# Designing an antibody Fv against a DUF2958 domain-containing protein

Target, from Bacteroides uniformis: MCRLMTTQLAEALEGYPLYSQDGKGKEAVCRAVFALGPVRWFILEGNREDDDVILFGIVVGLMEDEYGYISLNELSDVELDLSAQGIGKLQVRQQ

Starting Fv, each chain numbered sequentially: VH: QVQLKQSGPGLVQPSQSLSITCTVSGFILRRFNIHWVRQSPGKGLEWLGVIRVLGDTKYNTPFTSRLSINKDNSKSQVFFKMNSLQSNDTAIYYCARDNRELFNGNMYWGQGTLVTVSA VL: DILLTQSPVILSVSPGERVSFSCRASQSVSSYLHWYQQRTNGSPRLLIKYASQSVSGIPSRFSGSGSGTDFTLSINSVESEDIADYYCQQSLSYPWTFGAGTKLELK

The two are predicted to dock like this:
């Protein structure tokens, strides 16, 4: 189980499996937010699938805002390397 | 099993329109972006555009005036239409699905549709 | 548009040799760089995603490295079935762009 799979996340996703907010558009309720620097992952839905959690949401703060599926395991491995700026490596955190 | 199956004509006359239908299975179309890419000897692999989850489109600049991508989520079909074809539009045309990843990603490809624009 | 420059144009190697393919981006694409194999008469086949991540069903002899502007695809022991064209592709920004490819052939 990866570092981002917490009780907080599990509770936030309860009652919000994949497709549960399909068709709501702007009325969909954000259940969790992950961040790394200026990038935000706004999570709408998620299912536990084997040893991972598959989320659906919106990624904001890159070149384009994109809807998509997100692997929690892969998200937990994302780093922003600021070693050249004297800071080191940052990892994704839930807000 | 994810599949993208393409239809469409093989031979097109100059100045006519090209229509290709991409029928998908093994995933729910409305939750994925579908991209179109062509491959020709002269320009290699060339990204043409995308229809995104909410039905909005992005087109590569050279094609904005003559390319239209639409979809019908209930039929799991994406429709590609390009107008005013010329001989340099001869290529293999592909539909492709975004990978299921952190960001807009890499692609799973259809089988391709060879389009020949006669002289 | 982000230009991807692949080198060399042709790689000629003997079976069992290690080979590397280069892809350089005109501006940073972070890790949004993917590698494809295309055999004669085939569709592109994803080999490596996000610069270095493995893809299910791809032989372990394929690996990728790099970030930012400089990327490498490696085959640690070339087999005859690896004869193909190899392409890099960036997905950081629209329009998505591809390199011109590197042809792998056996001596």
């Amino acid at each position: 189980m990866c570092r981002l799979m917490t009780t907080q996340l599990a509770e936030a996703l309860e009652g919000y499996p994949l497709y549960s907010q399909d068709g709501k558009g702007k009325e969909a309720v954000c259940r969790a937010v992950f961040a790394l620097g200026p990038v935000r992952w706004f999570i709408l839905e998620g299912n536990r699938e084997d040893d991972d959690v598959i989320l659906f949401g919106i990624v904001v703060g890159l070149m384009e805002d994109e809807y998509g599926y997100i692997s929690l395991n892969e998200l937990s491995d994302v780093e922003l390397d600021l070693s050249a700026q004297g800071i080191g490596k940052l990892q994704v955190r839930q807000q | 099993q994810v599949q993208l199956k393409q239809s469409g004509p093989g031979l097109v006359q100059p100045s006519q329109s090209l229509s290709i239908t991409c029928t998908v299975s093994g995933f729910i179309l409305r939750r994925f972006n579908i991209h179109w890419v062509r491959q020709s000897p002269g320009k290699g692999l060339e990204w043409l555009g995308v229809i995104r989850v909410l039905g909005d489109t992005k087109y590569n600049t050279p094609f904005t005036s003559r390319l239209s991508i639409n979809k019908d989520n209930s039929k799991s079909q994406v429709f590609f239409k390009m107008n005013s074809l010329q001989s340099n539009d001869t290529a293999i045309y592909y539909c492709a699905r975004d990978n299921r990843e952190l960001f807009n990603g890499n692609m799973y490809w259809g089988q391709g549709t060879l389009v020949t624009v006669s002289a | 548009d982000i230009l991807l420059t692949q080198s060399p144009v042709i790689l000629s190697v003997s079976p069992g040799e290690r080979v590397s393919f280069s892809c350089r981006a005109s501006q940073s694409v972070s890790s949004y760089l993917h590698w494809y194999q295309q055999r004669t008469n085939g569709s592109p086949r994803l080999l490596i995603k996000y610069a270095s991540q493995s893809v299910s069903g791809i032989p372990s002899r394929f690996s990728g490295s790099g970030s930012g502007t400089d990327f490498t695809l490696s085959i640690n022991s070339v087999e005859s079935e690896d004869i193909a064209d190899y392409y890099c592709q960036q997905s950081l920004s629209y329009p998505w762009t591809f390199g011109a490819g590197t042809k792998l052939e056996l001596k």

All structures here are modelled, and every binding outcome is a prediction drawn from them, not a measurement.

## VH p.Arg31Gly and p.Phe103Leu

VH Arg31 packs against target Tyr19, Phe56 and Tyr69 and forms salt bridges with Asp22 and Glu45. VH Phe103 rests on target Trp41 and Leu62. Is this variant predicted to bind better than, worse than or the same as the starting design?

Result: Far worse. No reliable binding arrangement emerges. Glycine gives up arginine's charge and reach, a plausible cause, though Leu103 may contribute.

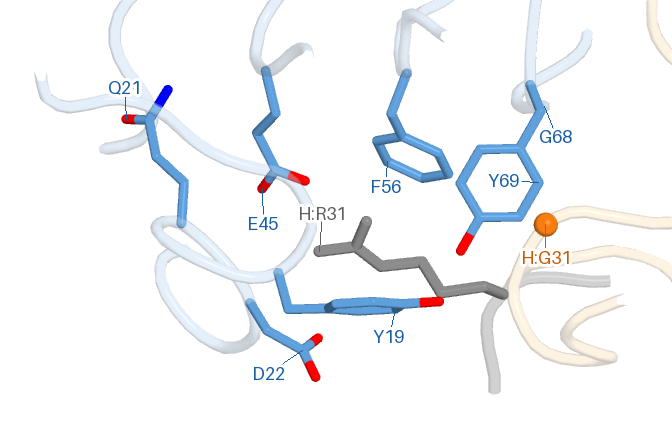
VH p.Arg31Gly near target Tyr19, Asp22 and Tyr69, with the old side chain gray, the new orange and target residues blue. Throughout, dashed lines are the polar contacts of just the one model drawn; the description keeps to bonds found in a majority of the models.

## VH p.Leu54Asn and p.Glu101Met

VH Leu54, in CDR-H2, lies against target Tyr67, while VH Glu101, in CDR-H3, grazes target Tyr69. Does this variant at least match the running best in predicted binding?

Result: Yes, it surpasses it, and both changes are carried forward. Asn54 keeps the Tyr67 contact. Met101 packs among target Ile58, Val59, Tyr67, Gly68 and Ile70, and its backbone hydrogen-bonds to Trp41. This largely hydrophobic patch probably suits methionine better than a charged glutamate, although neither change is tested alone.

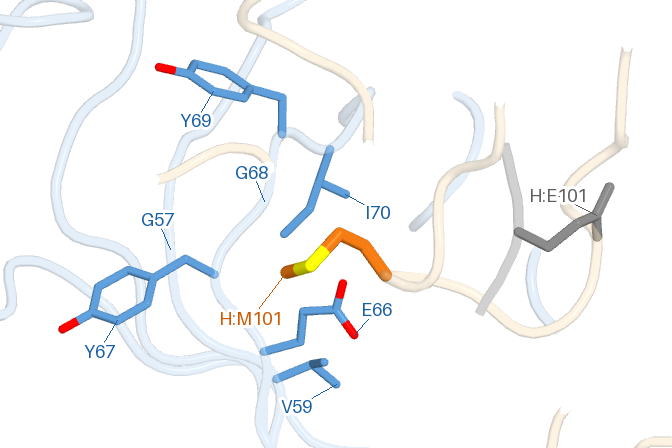
VH p.Glu101Met near target Val59, Tyr67 and Ile70, with the old binder laid onto the new pose.

## VH p.Arg31Asn and p.Val53His

VH Arg31 now hydrogen-bonds to target Tyr19, forms a salt bridge with Glu49 and leans on Tyr69. VH Val53 packs against target Gly68 and Tyr69. What happens to predicted binding strength?

Result: It falls sharply. The model finds no dependable complex. Asparagine cannot replace the salt bridge, and histidine may crowd the target's strand.

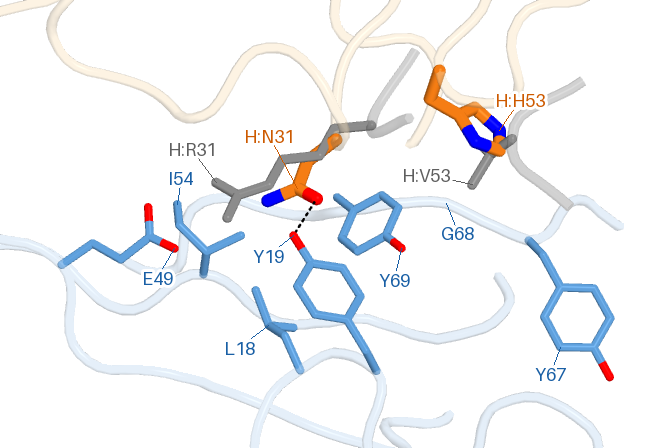
VH p.Arg31Asn and p.Val53His near target Tyr19, Glu49 and Tyr69.

## VH p.Asn33Gln and p.Met101Thr

VH Asn33 hydrogen-bonds to target Glu66, and VH Met101 fills the patch around target Val59 and Ile70. Are these changes likely to hurt the modelled interaction?

Result: No, it stays about the same, and the running best stands. Gln33 keeps the hydrogen bond. Thr101 retains the Trp41 bond and packs less widely, but adds a hydrogen bond to the backbone of target Tyr69, which may compensate.

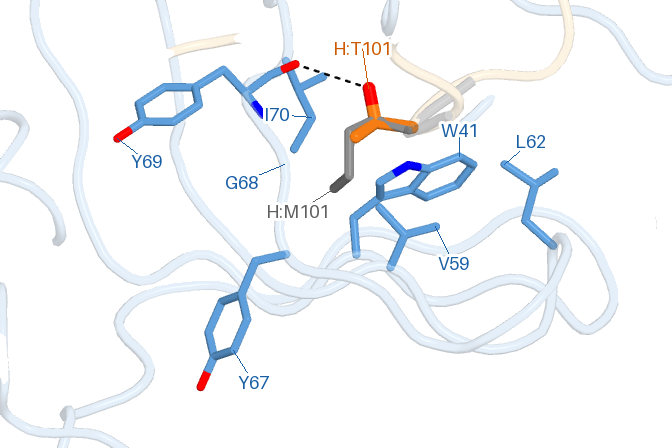
VH p.Met101Thr near target Trp41, Val59 and Tyr69.

## VH p.Val53Ala and p.Asn54Val

VH Val53 and Asn54 sit along the target strand spanning Tyr67 to Tyr69. Should we expect this variant to bind worse than the running best?

Result: No, about the same, so it is not adopted. Ala53 touches Tyr69 but loses Gly68, while Val54 reaches target Phe56 as well as Tyr67. The packing lost and gained may cancel.

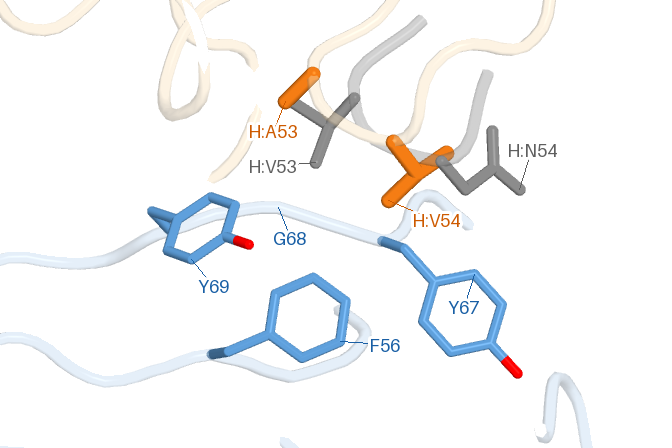
VH p.Val53Ala and p.Asn54Val near target Phe56, Tyr67 and Tyr69.

## VH p.Arg30Trp and p.Asn33Asp

VH Arg30 packs against target Tyr19 and forms a salt bridge with Asp22. VH Asn33 bonds to target Glu66. Is predicted binding better, worse or the same?

Result: Far worse. The complex cannot be modelled with confidence. Tryptophan removes a positive charge and aspartate puts a negative one near Glu66, both probably unwelcome on this acidic surface.

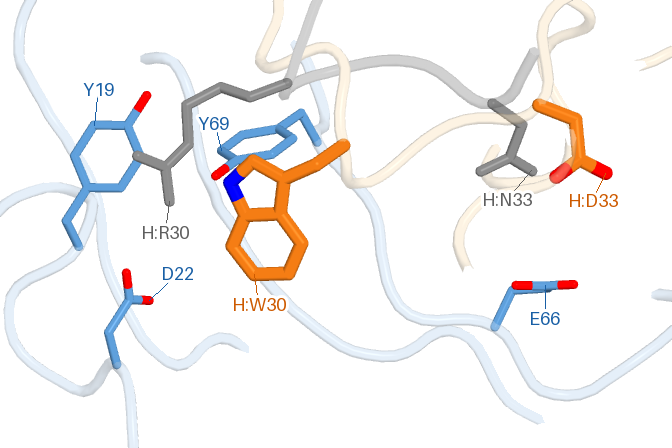
VH p.Arg30Trp and p.Asn33Asp near target Asp22 and Glu66.

## VH p.Arg100Ile and p.Leu102Tyr

VH Arg100 packs against target Met63 and Glu66, pairing with the latter's charge. VH Leu102 nestles among target Trp41, Ile70, Glu74, Leu75 and Val78. Is this variant predicted to hold its own against the running best?

Result: No, it falls short. Ile100 makes no lasting contact. Tyr102 hydrogen-bonds to the backbone of target Ser71 but loses Trp41. The missing salt bridge and altered packing could both matter.

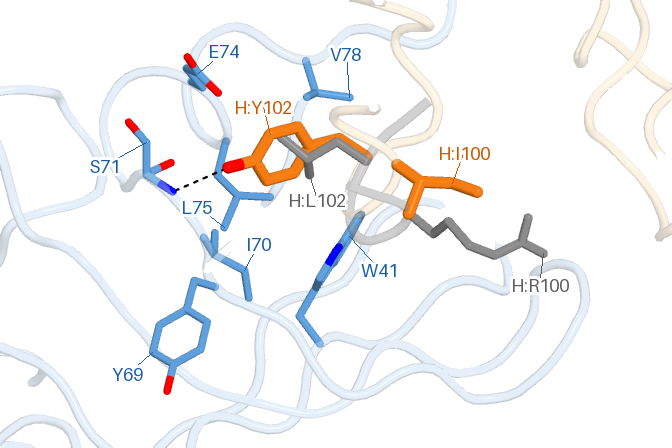
VH p.Leu102Tyr and p.Arg100Ile near target Trp41, Ile70 and Ser71.

## VH p.Arg31Tyr and VL p.Tyr32Arg

VH Arg31 engages target Tyr19, Glu49 and Tyr69. VL Tyr32 touches target Met63 and hydrogen-bonds to the Leu62 backbone. How does predicted binding strength respond?

Result: It drops steeply. Tyr31 packs against target Leu18, Ile54 and Tyr69 and hydrogen-bonds to Glu49, while VL Arg32 keeps only Met63. VH Arg30 and Asn33 also lose their partners, suggesting that CDR-H1 is displaced.

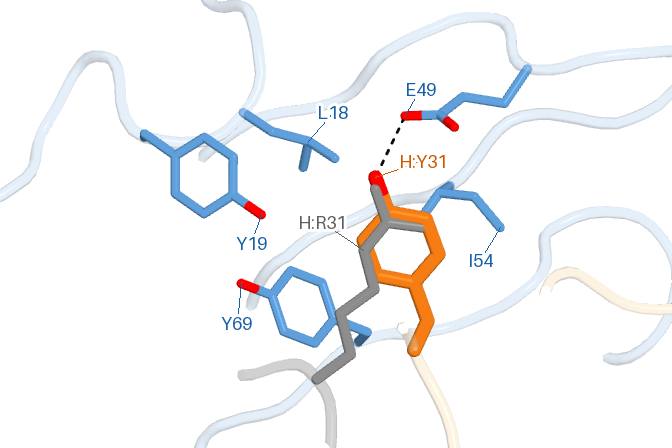
VH p.Arg31Tyr near target Leu18, Glu49 and Ile54.

## VL p.Tyr32Val and p.Tyr94Asn

VL Tyr32 contacts target Leu62 and Met63, and VL Tyr94 rests on target Glu64. Is replacing both likely to weaken the modelled interaction?

Result: No, it is about the same, and the running best stays. Val32 still touches Met63, Asn94 only brushes Glu64, and VL Leu92 gains contact with Met63. These tyrosines appear dispensable.

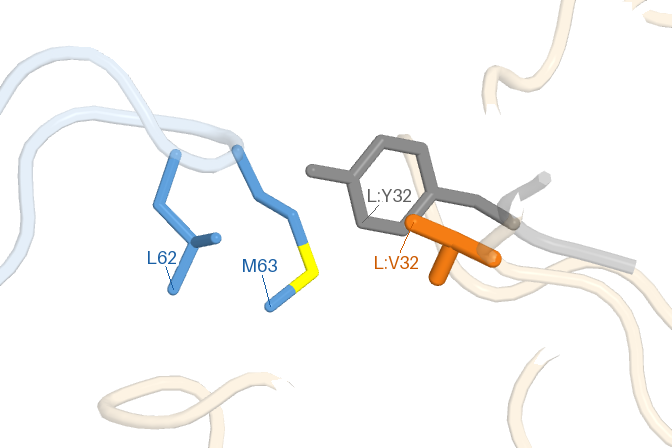
VL p.Tyr32Val near target Leu62 and Met63.

## VH p.Arg30His and p.Asn33Lys

VH Arg30 contacts target Tyr19 and Asp22, and VH Asn33 bonds to target Glu66. Is this variant expected to bind less well than the running best?

Result: Yes, it is worse. Lys33 forms a salt bridge with Glu66, but His30 trades both old partners for target Tyr69. VH Arg31 loses its Tyr19 bond, and VH Arg100 stops packing against Glu66. The new charge pair apparently cannot offset these losses.

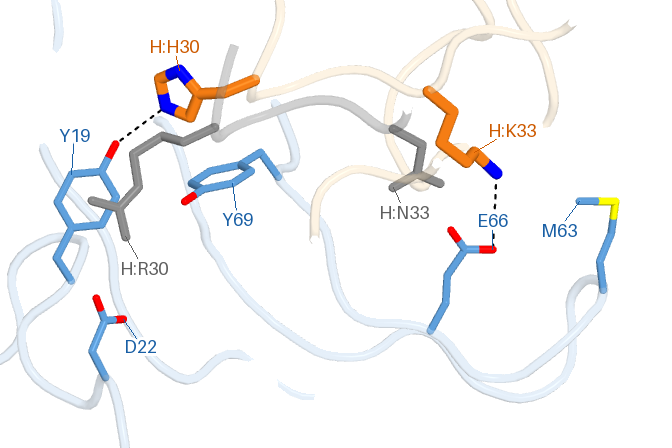
VH p.Arg30His and p.Asn33Lys near target Asp22, Glu66 and Tyr69.

## VH p.Asp98Glu and p.Asn106Asp

VH Asp98 and Asn106 lie in CDR-H3, and neither touches the target consistently. Will the model place this variant above, below or level with the running best?

Result: Above it, and both changes are carried forward. The new residues also stay clear of the target, so contacts do not explain the gain. An effect on loop shape is possible.

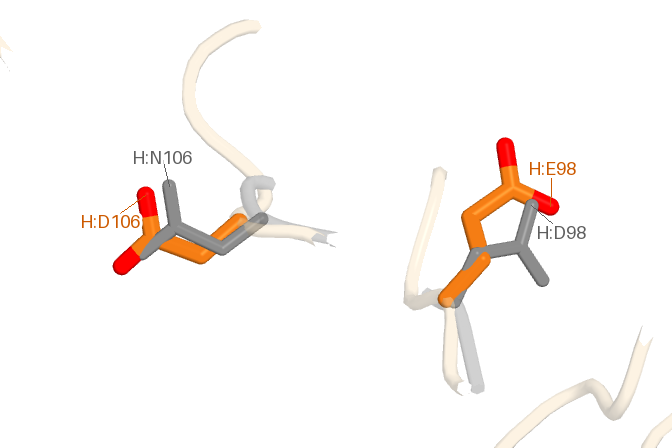
VH p.Asp98Glu and p.Asn106Asp, with no target residue close enough to draw.

## VH p.Arg30Val and p.Arg31Ile

VH Arg30 and Arg31 both contact target Tyr19, and they form salt bridges with Asp22 and Glu49 respectively. Does this variant's predicted binding reach the level of the running best?

Result: No, it falls far short. No trustworthy complex forms in the model, probably because short hydrophobic side chains cannot pair with the acids.

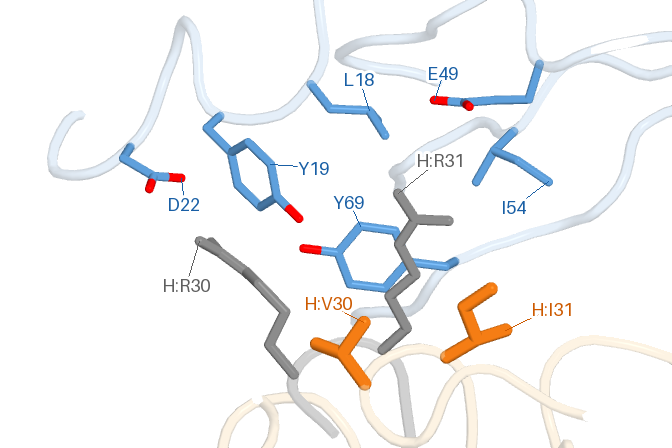
VH p.Arg30Val and p.Arg31Ile near target Tyr19, Asp22 and Glu49.

## VH p.Leu102Phe and p.Phe103Ser

VH Leu102 sits between target Trp41 and the helix bearing Leu75. VH Phe103 covers target Leu62 and Val78. What is the effect on predicted binding strength?

Result: It decreases. Phe102 keeps the helix contacts but, like tyrosine earlier, loses Trp41. Ser103 scarcely reaches its partners, and VH Asn54 leaves target Tyr67. Poorer hydrophobic packing is the likely reason.

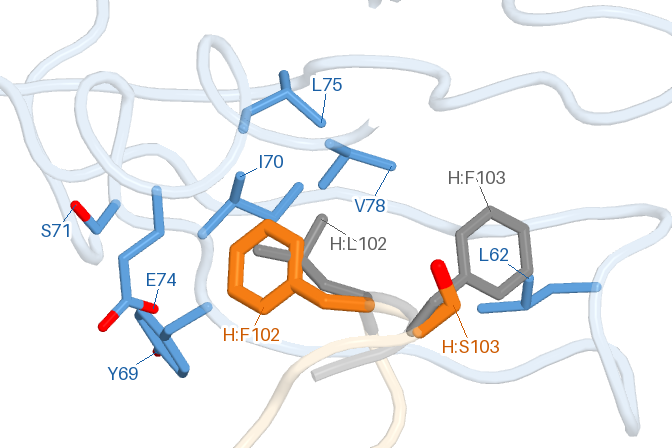
VH p.Leu102Phe and p.Phe103Ser near target Leu62, Leu75 and Val78.

## VH p.Arg31Ser and p.Arg100Tyr

VH Arg31 forms a salt bridge with target Glu49, and VH Arg100 with target Glu66. Are these changes likely to harm the modelled interaction?

Result: Yes, severely. The model settles on no convincing arrangement, plausibly because neither replacement carries a positive charge.

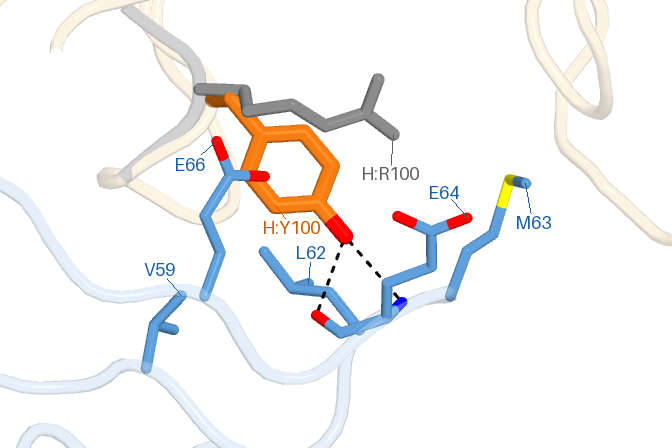
VH p.Arg100Tyr near target Met63, Glu64 and Glu66.

## VH p.Asn54Trp and p.Arg100Phe

VH Asn54 touches target Tyr67, and VH Arg100 contacts target Met63 and Glu66. Should this variant be predicted to trail the running best?

Result: Yes, by a wide margin. Trp54 packs against target Phe56 and Tyr67, but Phe100 merely skims Leu62 and Met63. VH Val53 loses target Gly68, and VH Leu102 loses Val78. The missing Glu66 salt bridge is a likely cause, though tryptophan's bulk may also interfere.

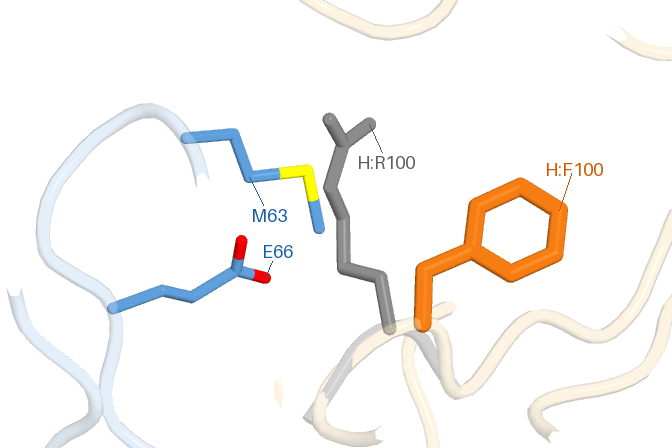
VH p.Arg100Phe near target Met63 and Glu66.

## VH p.Arg31Phe and p.Lys58Gln

VH Arg31 engages target Tyr19, Glu49 and Tyr69, and VH Lys58 forms a salt bridge with target Glu64. Is the prediction better, worse or the same?

Result: Far worse. Phe31 packs against target Leu18, Ile54 and Tyr69, and Gln58 makes no stable contact. VH Arg30 and Arg52 lose their salt bridges too. Aromatic packing seems a poor substitute for these charge pairs.

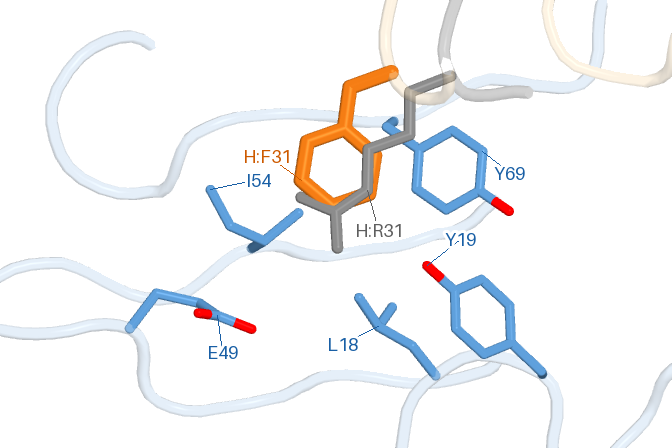
VH p.Arg31Phe near target Leu18, Ile54 and Tyr69.

## What this target wants from a binder

The overall best carries VH p.Leu54Asn, p.Asp98Glu, p.Glu101Met and p.Asn106Asp. It is predicted to bind far better than the starting design, and its interface is modelled with confidence.

Final sequence: VH: QVQLKQSGPGLVQPSQSLSITCTVSGFILRRFNIHWVRQSPGKGLEWLGVIRVNGDTKYNTPFTSRLSINKDNSKSQVFFKMNSLQSNDTAIYYCARENRMLFNGDMYWGQGTLVTVSA VL: DILLTQSPVILSVSPGERVSFSCRASQSVSSYLHWYQQRTNGSPRLLIKYASQSVSGIPSRFSGSGSGTDFTLSINSVESEDIADYYCQQSLSYPWTFGAGTKLELK

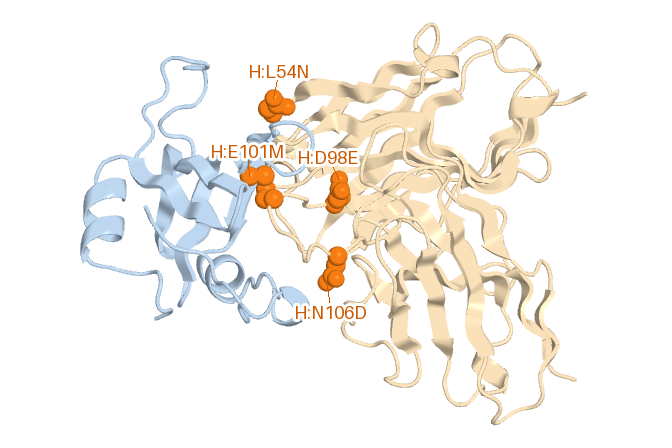
The final complex, target pale blue and binder pale orange, with side chains that differ from the start as orange spheres.

The predictions favor positive charges facing the target's acids: VH Arg30 at Asp22, VH Arg31 at Glu49, VH Arg52 and Lys58 at Glu64, and VH Arg100 at Glu66. Every variant replacing Arg30, Arg31 or Arg100 fares worse, always alongside a second change. At VH 33, a neutral amide suits target Glu66.

They also favor an uncharged CDR-H3 tip: methionine or threonine at VH 101 against target Val59 and Ile70, leucine at VH 102 reaching Trp41, and phenylalanine at VH 103 over Leu62 and Val78. Modest side chains work at VH 53 and 54, VL 32 and 94 tolerate change, and the VH Glu98 and Asp106 pair helps without touching the target.

On these predictions, avoid trading the arginines for neutral residues, even aromatics that pack well. Be wary too of an acid at VH 33, a ring at VH 102 or a small polar residue at VH 103.